Q: The target is a DUF484 family protein from Psychromonas: MKQNIETLLTLVAEANDGFTQTHLNLSTVVGLLEKNLQGSNAVTVDNLQKEKRLMFIILNAHPDMVGIGVGKTGTDDFDFIAQYPLLALSAKLILTLMTEHLLN

The starting binder is a nanobody: QVQLVESGGGLVQAGGSLRLSCAASGFLSSNTFTHWYRQAPGKEREWVAAISSRGGNTHYADSVKGRFTISRDNAKNTVYLQMNSLKPEDTAVYYCNVFDWRSPTSVTDYWGQGTQVTVSA

A model of the two together, with the target as the first chain:
């Protein structure tokens, strides 16, 4: 559970390193949101220039699954686009999602 | 109220094929994700495959990759698991599981009752 969110954070940070190397004019921020009232934790990556957020959510009730949403920075308004077992995620897959959803 | 009904299980010889179905009834949002799990006697439940409701995004456990294919028919609210090149170690009760994401912090999941797959040597 805590290890799962730490693993996810590491993968997102690795993907963000790759993203920033290919998009030098963009500023992205990786963050961790712990929302104990709803029993969930989320890792976020925001493109500050486009005001876009990719959100990776682990619910405590389903700690081996990661829900993935895209939305606007600073809002609760976002769309779920995918769900994967944590074991199926990689920095490469996350970089692909960032490229598909954070540039537009 | 959502109900999931698995079907298509049975007895098959090694090397054979089966197609499992998971039919959903009731209201599901446009933000759903369907998984197949399996559980052999005396073993922990094992994740097998996943597909999104919007399609195109599929994933498989290493033990079934290349042999199993997950797909969906949205007109029938049905998800399929095509199982080819079956092995005795694929013997298990197969369960359909649907996650319905209504918000970033609110998910409801549903489970079917399972369908038995038996692969004889």
């Amino acid at each position: 559970m805590k290890q799962n969110i730490e693993t996810l954070l590491t993968l997102v940070a690795e993907a963000n390193d790759g993203f920033t190397q290919t998009h030098l004019n963009l500023s992205t921020v990786v963050g961790l949101l712990e929302k104990n009232l709803q029993g969930s934790n989320a890792v976020t990556v925001d493109n500050l220039q486009k005001e876009k957020r990719l959100m990776f959510i682990i619910l405590n009730a389903h700690p081996d699954m990661v829900g993935i949403g895209v939305g606007k920075t600073g809002t609760d308004d976002f769309d779920f686009i995918a769900q994967y077992p944590l074991l199926a995620l990689s920095a490469k897959l996350i970089l692909t999602l960032m490229t598909e959803h954070l540039l537009n | 109220q959502v109900q999931l009904v698995e079907s298509g299980g049975g007895l098959v010889q090694a090397g054979g094929s089966l197609r499992l179905s998971c039919a959903a009834s009731g209201f599901l949002s446009s933000n759903t994700f369907t998984h197949w799990y399996r559980q052999a006697p005396g073993k922990e439940r094992e994740w097998v495959a996943a597909i999104s409701s919007r399609g195109g995004n599929t994933h498989y456990a290493d033990s079934v990759k290349g042999r199993f294919t997950i797909s969906r028919d949205n007109a029938k609210n049905t998800v399929y698991l095509q199982m080819n090149s079956l092995k005795p170690e694929d013997t298990a009760v197969y369960y359909c599981n649907v996650f319905d994401w209504r918000s970033p912090t609110s998910v409801t999941d549903y489970w079917g009752q399972g369908t038995q797959v038996t692969v004889s040597a």

A: All structures and binding outcomes here are predictions, with no measurements behind them.

Q: The first round changes the binder by p.Arg54Lys + p.Val107Ala, numbering sequentially along each chain. Arg54 in CDR2 has no steady partner, and Val107 in CDR3 packs against target Leu59 and His62. Is binding predicted to be tighter?

A: Yes, and this becomes the parent. Lys54 forms a salt bridge with target Asp79, while Ala107 only grazes its neighbours. The charge pair may outweigh the lost packing, but neither change is tested alone.

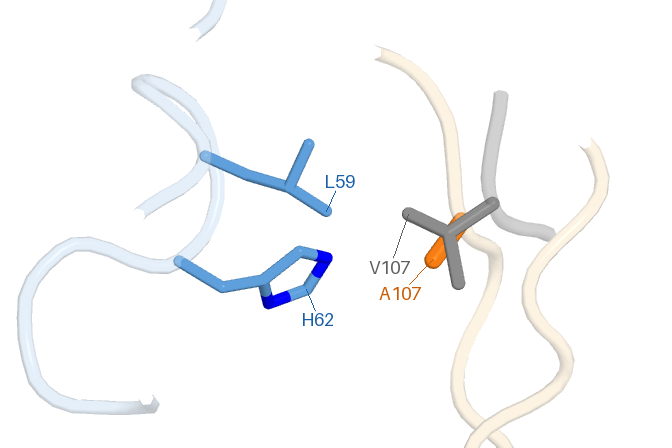
Position 107 in p.Val107Ala beside target Leu59 and His62, with the old side chain gray, the new one orange and target residues blue. Only one of the repeated predictions is pictured each time, with dashes for its possible hydrogen bonds; the text counts only contacts that most of the models share.

Q: In CDR3, Ser103 brushes target Phe80, and Ala107 brushes target Leu59 and His62. Does p.Ser103Asp + p.Ala107Gly tighten or loosen the modelled complex?

A: It loosens it greatly, leaving no reliable pose. A charge beside an aromatic ring or a floppier loop could be responsible.

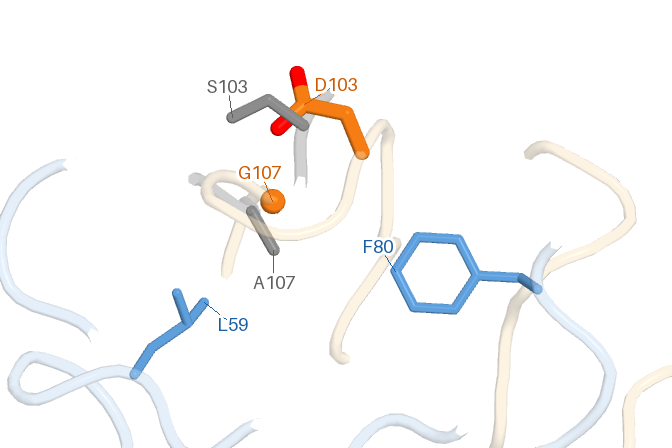
The changes p.Ser103Asp + p.Ala107Gly with target Leu59 and Phe80.

Q: Binder His59 in CDR2 rests against target Tyr84 and Leu93. Does p.His59Met sacrifice predicted strength?

A: No, it improves greatly, giving a new parent. Met59 packs against target Tyr84 and Ala88. A flexible, nonpolar chain probably fits this hydrophobic patch better than a polar ring.

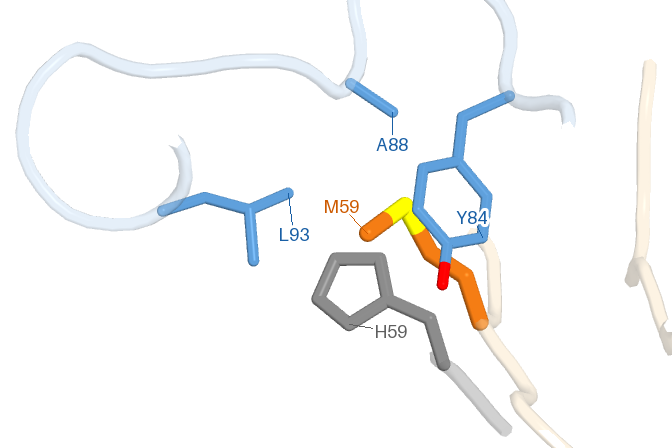
The change p.His59Met with target Tyr84, Ala88 and Leu93.

Q: Binder Lys54 pairs with target Asp79, and Asp109 in CDR3 lies against target His62. Should p.Lys54Asn + p.Asp109Ile bind more tightly than the parent?

A: No, predicted binding is essentially unchanged, so the parent stays. Ile109 still meets His62, while Asn54 has no steady partner. Either the salt bridge matters little or isoleucine offsets its loss.

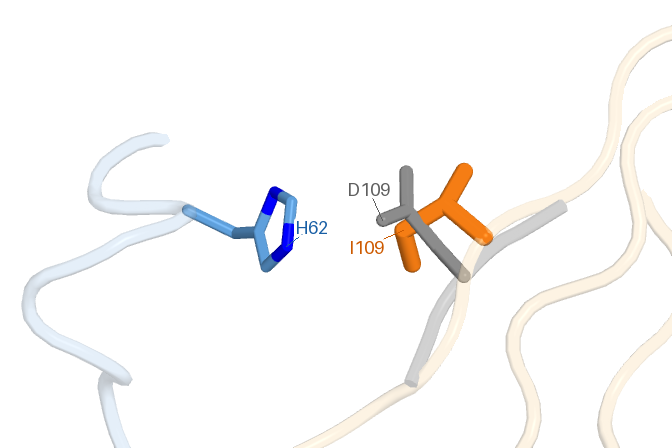
The change p.Asp109Ile with target His62.

Q: Asn57 in CDR2 hydrogen-bonds to the backbone of target Ile81. Does p.Asn57Thr tighten or loosen the computed complex?

A: It loosens it sharply, and no dependable pose emerges. Threonine is shorter and branched, so it may be unable to reach that strand as the amide does.

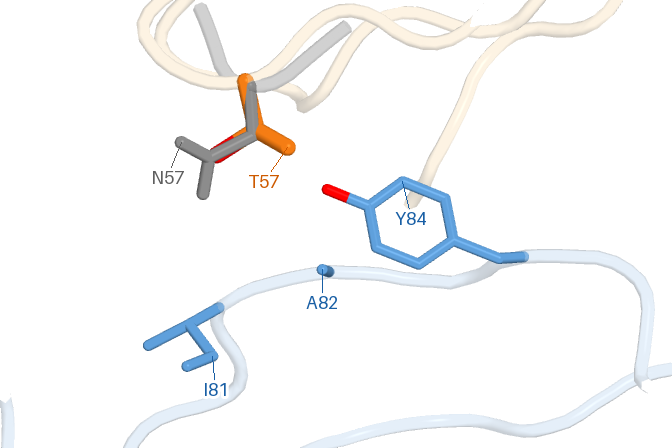
The p.Asn57Thr variant laid onto the parent's pose, with target Ile81, Ala82 and Tyr84.

Q: Trp101 in CDR3 covers target Ile57, Leu59, Gly67, Phe80 and Gln83, while Ala107 grazes target Leu59. Does p.Trp101Arg + p.Ala107Thr cost predicted strength?

A: Yes, a great deal. Arg101 keeps Phe80 and hydrogen-bonds to Gln83 but loses the rest, and Thr107 makes only glancing contacts. Binder Asn31, Pro104 and Thr105 also lose contacts. A charged chain probably cannot replace the broad ring on this largely nonpolar surface, though threonine may contribute.

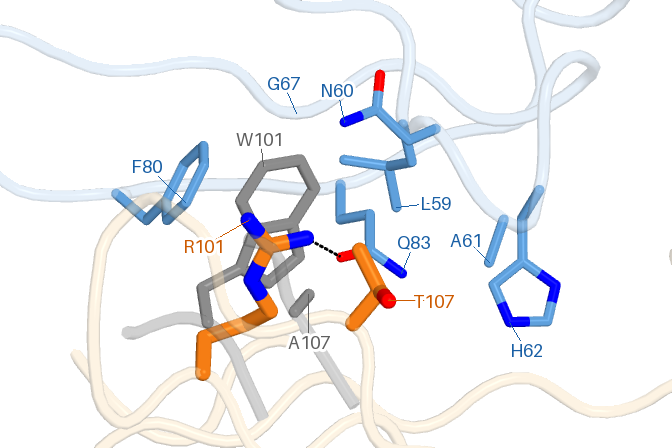
The changes p.Trp101Arg + p.Ala107Thr with target residues including Leu59, His62, Phe80 and Gln83.

Q: With the parent's Trp101 on that same surface, is p.Trp101Glu alone expected to bind more tightly?

A: No, predicted binding is far weaker, with no trustworthy pose. Both charges now fare badly here, suggesting a need for bulky, nonpolar cover.

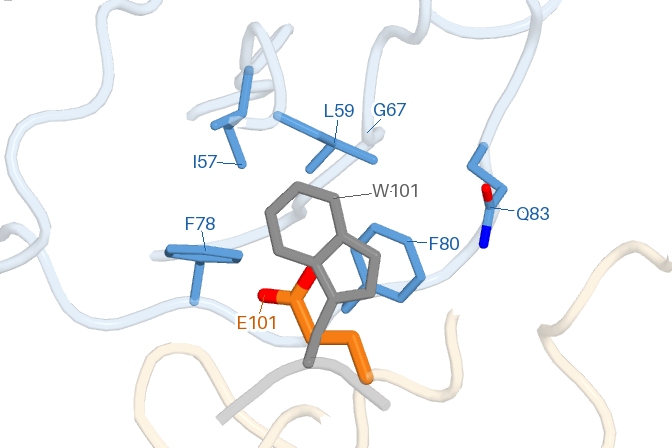
The change p.Trp101Glu with target Ile57, Leu59, Gly67, Phe78, Phe80 and Gln83.

Q: In CDR3, Pro104 touches target Phe78 and hydrogen-bonds through its backbone to target Ser40, while Thr105 leans on target Gln38. Does p.Pro104Leu + p.Thr105Glu tighten or loosen the modelled complex?

A: It tightens it, and both changes enter the parent. Leu104 keeps those contacts and adds target Ile57. Glu105 packs against target Leu37 and Gln38 and hydrogen-bonds to the Gln38 backbone. Longer reach plausibly helps at both positions, though their shares cannot be separated.

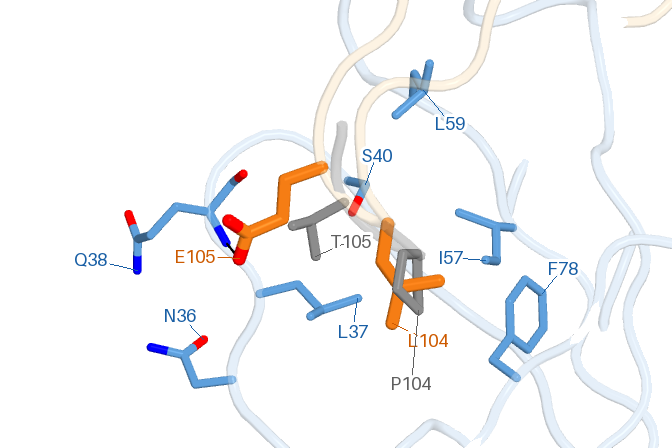
The changes p.Pro104Leu + p.Thr105Glu with target residues including Leu37, Gln38, Ser40, Ile57 and Phe78.

Q: Asn31 in CDR1 touches target Phe80, and Phe99 in CDR3 sits against target Leu59, His62, Met65 and Gln83. Does p.Asn31Ser + p.Phe99Ile sacrifice predicted strength?

A: Yes, heavily, and the pose becomes uncertain. Both replacements are smaller, so either could leave a gap.

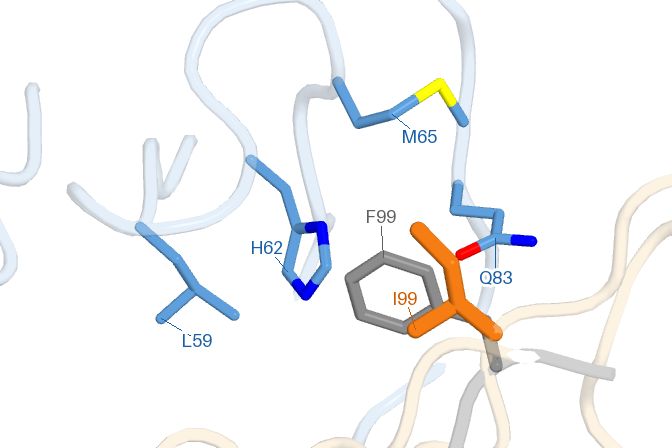
The change p.Phe99Ile with target Leu59, His62, Met65 and Gln83.

Q: Binder Asn57 bonds to the backbone of target Ile81, and Met59 now lies along target Ala82, Gln83 and Tyr84. Should p.Asn57Asp + p.Met59Gln bind more tightly?

A: No, modelled binding is much weaker. Asp57 sits near the like-charged target Glu100, and Gln59 keeps only Tyr84. Binder His35 and Leu104 gain contacts, but Trp47, Lys54 and Trp101 lose some. Repulsion and reduced nonpolar packing may both count.

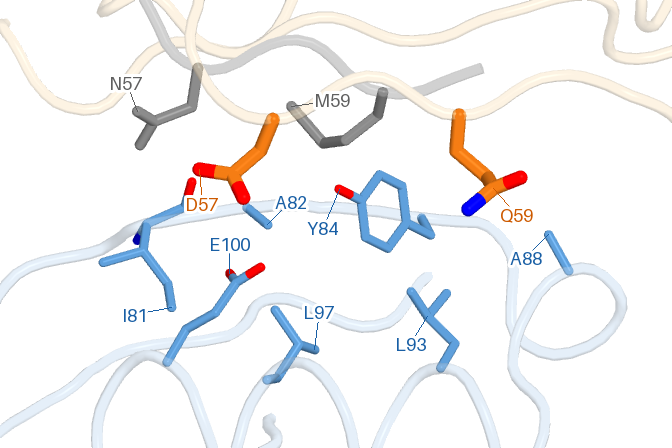
The changes p.Asn57Asp + p.Met59Gln with target residues including Ile81, Tyr84 and Glu100.

Q: Binder Phe99 contacts target Leu59, His62, Met65 and Gln83, while Glu105 holds target Leu37 and Gln38. Does p.Phe99Leu + p.Glu105Asp tighten or loosen the predicted complex?

A: It loosens it considerably. Leu99 retains only His62. Asp105 keeps the bond to the Gln38 backbone but packs against target Gly39 and Ser40 instead, and binder Trp47 and Met59 lose contacts. Leucine seems unable to fill the ring's space, though aspartate may share the blame.

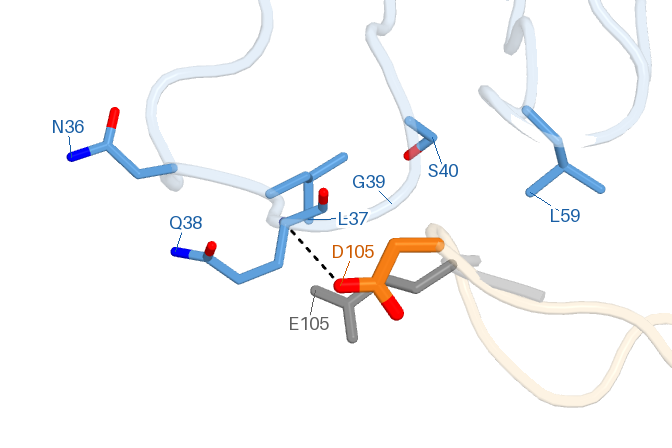
The change p.Glu105Asp with target residues including Leu37, Gln38, Gly39 and Ser40.

Q: Binder Lys54 pairs with target Asp79, and Asn57 bonds to the backbone of target Ile81. Does p.Lys54Asp + p.Asn57His give up predicted strength?

A: Yes, though the loss is more moderate. Asp54 has no steady partner and His57 merely brushes Ile81, while binder His35 loses its bond to target Gln83 and Leu104 leaves target Ile57. Losing the salt bridge was tolerated earlier, which points toward position 57, but an acid near Asp79 could also hurt.

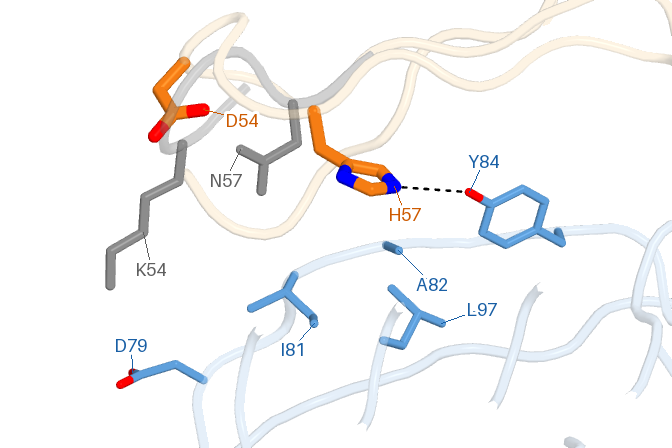
The changes p.Lys54Asp + p.Asn57His with target residues including Asp79 and Ile81.

Q: Phe33 in CDR1 spans the target strand from Phe80 to Gln83. Is p.Phe33His predicted to bind more tightly?

A: No, far more weakly. His33 keeps target Ala82 and Gln83 but loses Phe80 and Ile81, and neighbouring binder contacts rearrange. A smaller, polar ring likely covers those hydrophobic residues poorly.

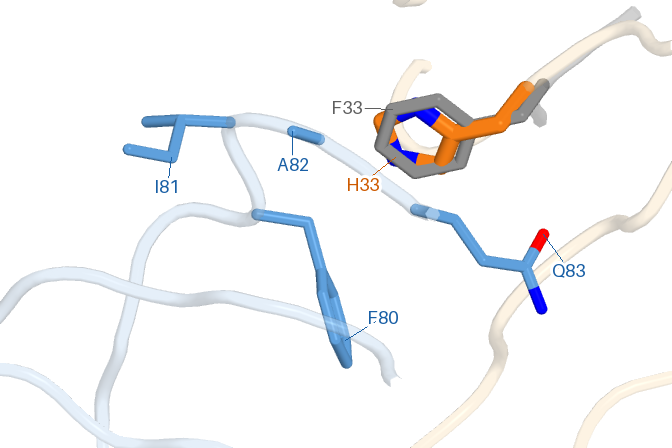
The change p.Phe33His with target Phe80, Ile81, Ala82 and Gln83.

Q: Binder Glu105 holds target Leu37 and Gln38, and Ser106 skims target Leu59. Does p.Glu105Asp + p.Ser106Gly tighten or loosen the computed complex?

A: It loosens it greatly. Asp105 loses the hydrogen bond and makes only faint contacts, Gly106 still skims Leu59, and binder Asp109 leaves target His62. The shorter acid and a more flexible backbone may together unsettle CDR3.

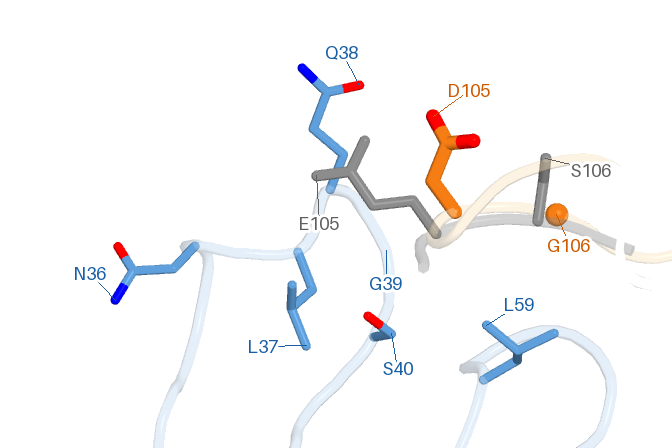
The changes p.Glu105Asp + p.Ser106Gly with target residues including Leu37, Gln38 and Leu59.

Q: Binder Asn31 rests on target Phe80. Does p.Asn31Gly sacrifice predicted strength?

A: Yes, severely, with no reliable pose. That contact alone hardly explains so large a loss, so asparagine may also help shape CDR1.

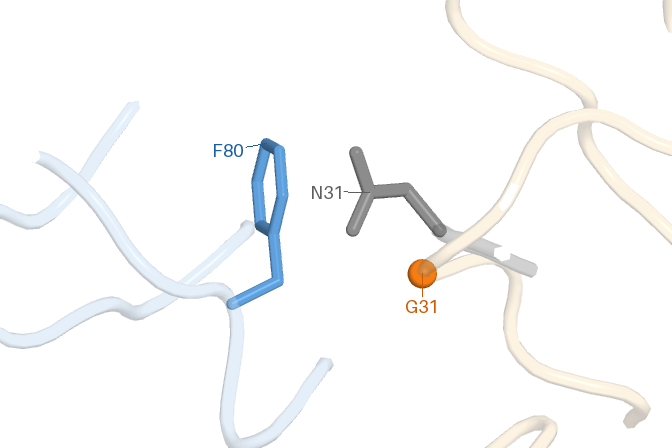
The p.Asn31Gly variant laid onto the parent's pose, with target Phe80.

Q: Binder Asn31 and Trp101 both touch target Phe80. Trp101 also covers target Ile57, Leu59, Gly67 and Gln83, now hydrogen-bonding to the last. Should p.Asn31Thr + p.Trp101Phe bind more tightly?

A: No, predicted binding is much weaker and the pose is unresolved. Phenylalanine lacks tryptophan's breadth and its hydrogen-bond donor, but position 31 is sensitive too, so either change could be the cause.

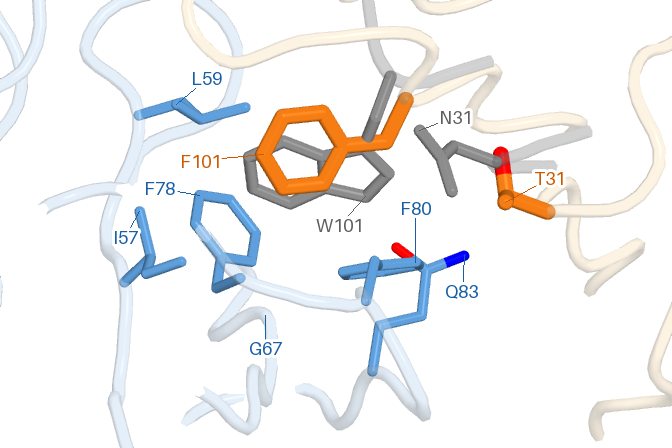
The changes p.Asn31Thr + p.Trp101Phe with target residues including Ile57, Leu59, Phe80 and Gln83.

Q: Binder Phe99 packs against target Leu59, His62, Met65 and Gln83, and Asp109 against His62. Does p.Phe99Ser + p.Asp109Ser tighten or loosen the modelled complex?

A: It loosens it substantially. Ser99 trades the packing for a hydrogen bond to Gln83, and Ser109 only grazes His62. The backbone of binder Ala107 gains a bond to His62, while Trp101 loses its bond to Gln83. The new polar contacts apparently cannot replace the ring, though position 109 may contribute.

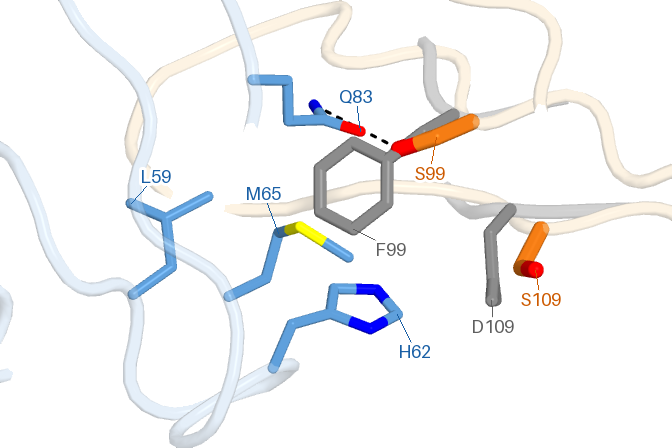
The changes p.Phe99Ser + p.Asp109Ser with target Leu59, His62, Met65 and Gln83.

Q: Which design comes out best overall?

A: The parent from round eight, carrying p.Arg54Lys + p.His59Met + p.Pro104Leu + p.Thr105Glu + p.Val107Ala. It has a confidently modelled interface and is predicted to bind far better than the start.

Its sequence is: QVQLVESGGGLVQAGGSLRLSCAASGFLSSNTFTHWYRQAPGKEREWVAAISSKGGNTMYADSVKGRFTISRDNAKNTVYLQMNSLKPEDTAVYYCNVFDWRSLESATDYWGQGTQVTVSA

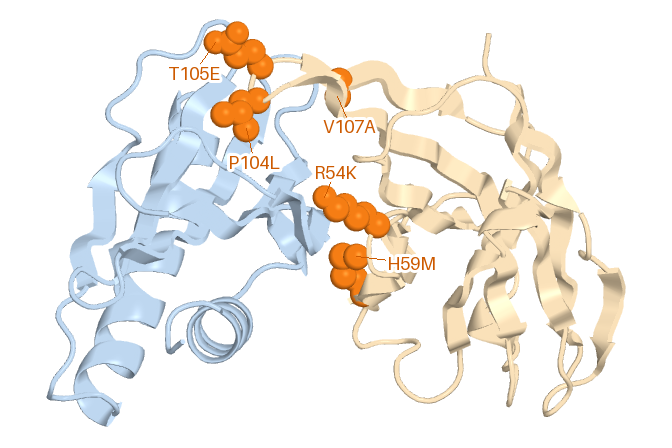
The final complex, with the target pale blue, the binder pale orange and side chains that differ from the start as orange spheres.

Q: What does this target want from a binder?

A: The predictions favor large aromatic side chains over its strands: binder Phe33 along target Phe80 to Gln83, Trp101 over target Ile57, Leu59 and Phe80, and Phe99 by target His62 and Met65. The evidence for Phe99 comes only from paired changes.

Around that core, they favor nonpolar Met59 beside framework Trp47 on target Tyr84, Asn57 bonding to the target Ile81 backbone, and Asn31 against target Phe80. Binder Leu104 and Glu105 together extend the contact to target Ile57 and Leu37. Lys54 offers a salt bridge to target Asp79, although it may be dispensable.

They disfavor charge at binder position 101, a polar ring at 33, and every replacement tried for either asparagine. Paired changes also caution against shrinking Phe99 or Glu105, adding glycine to CDR3, and placing an acid near target Glu100.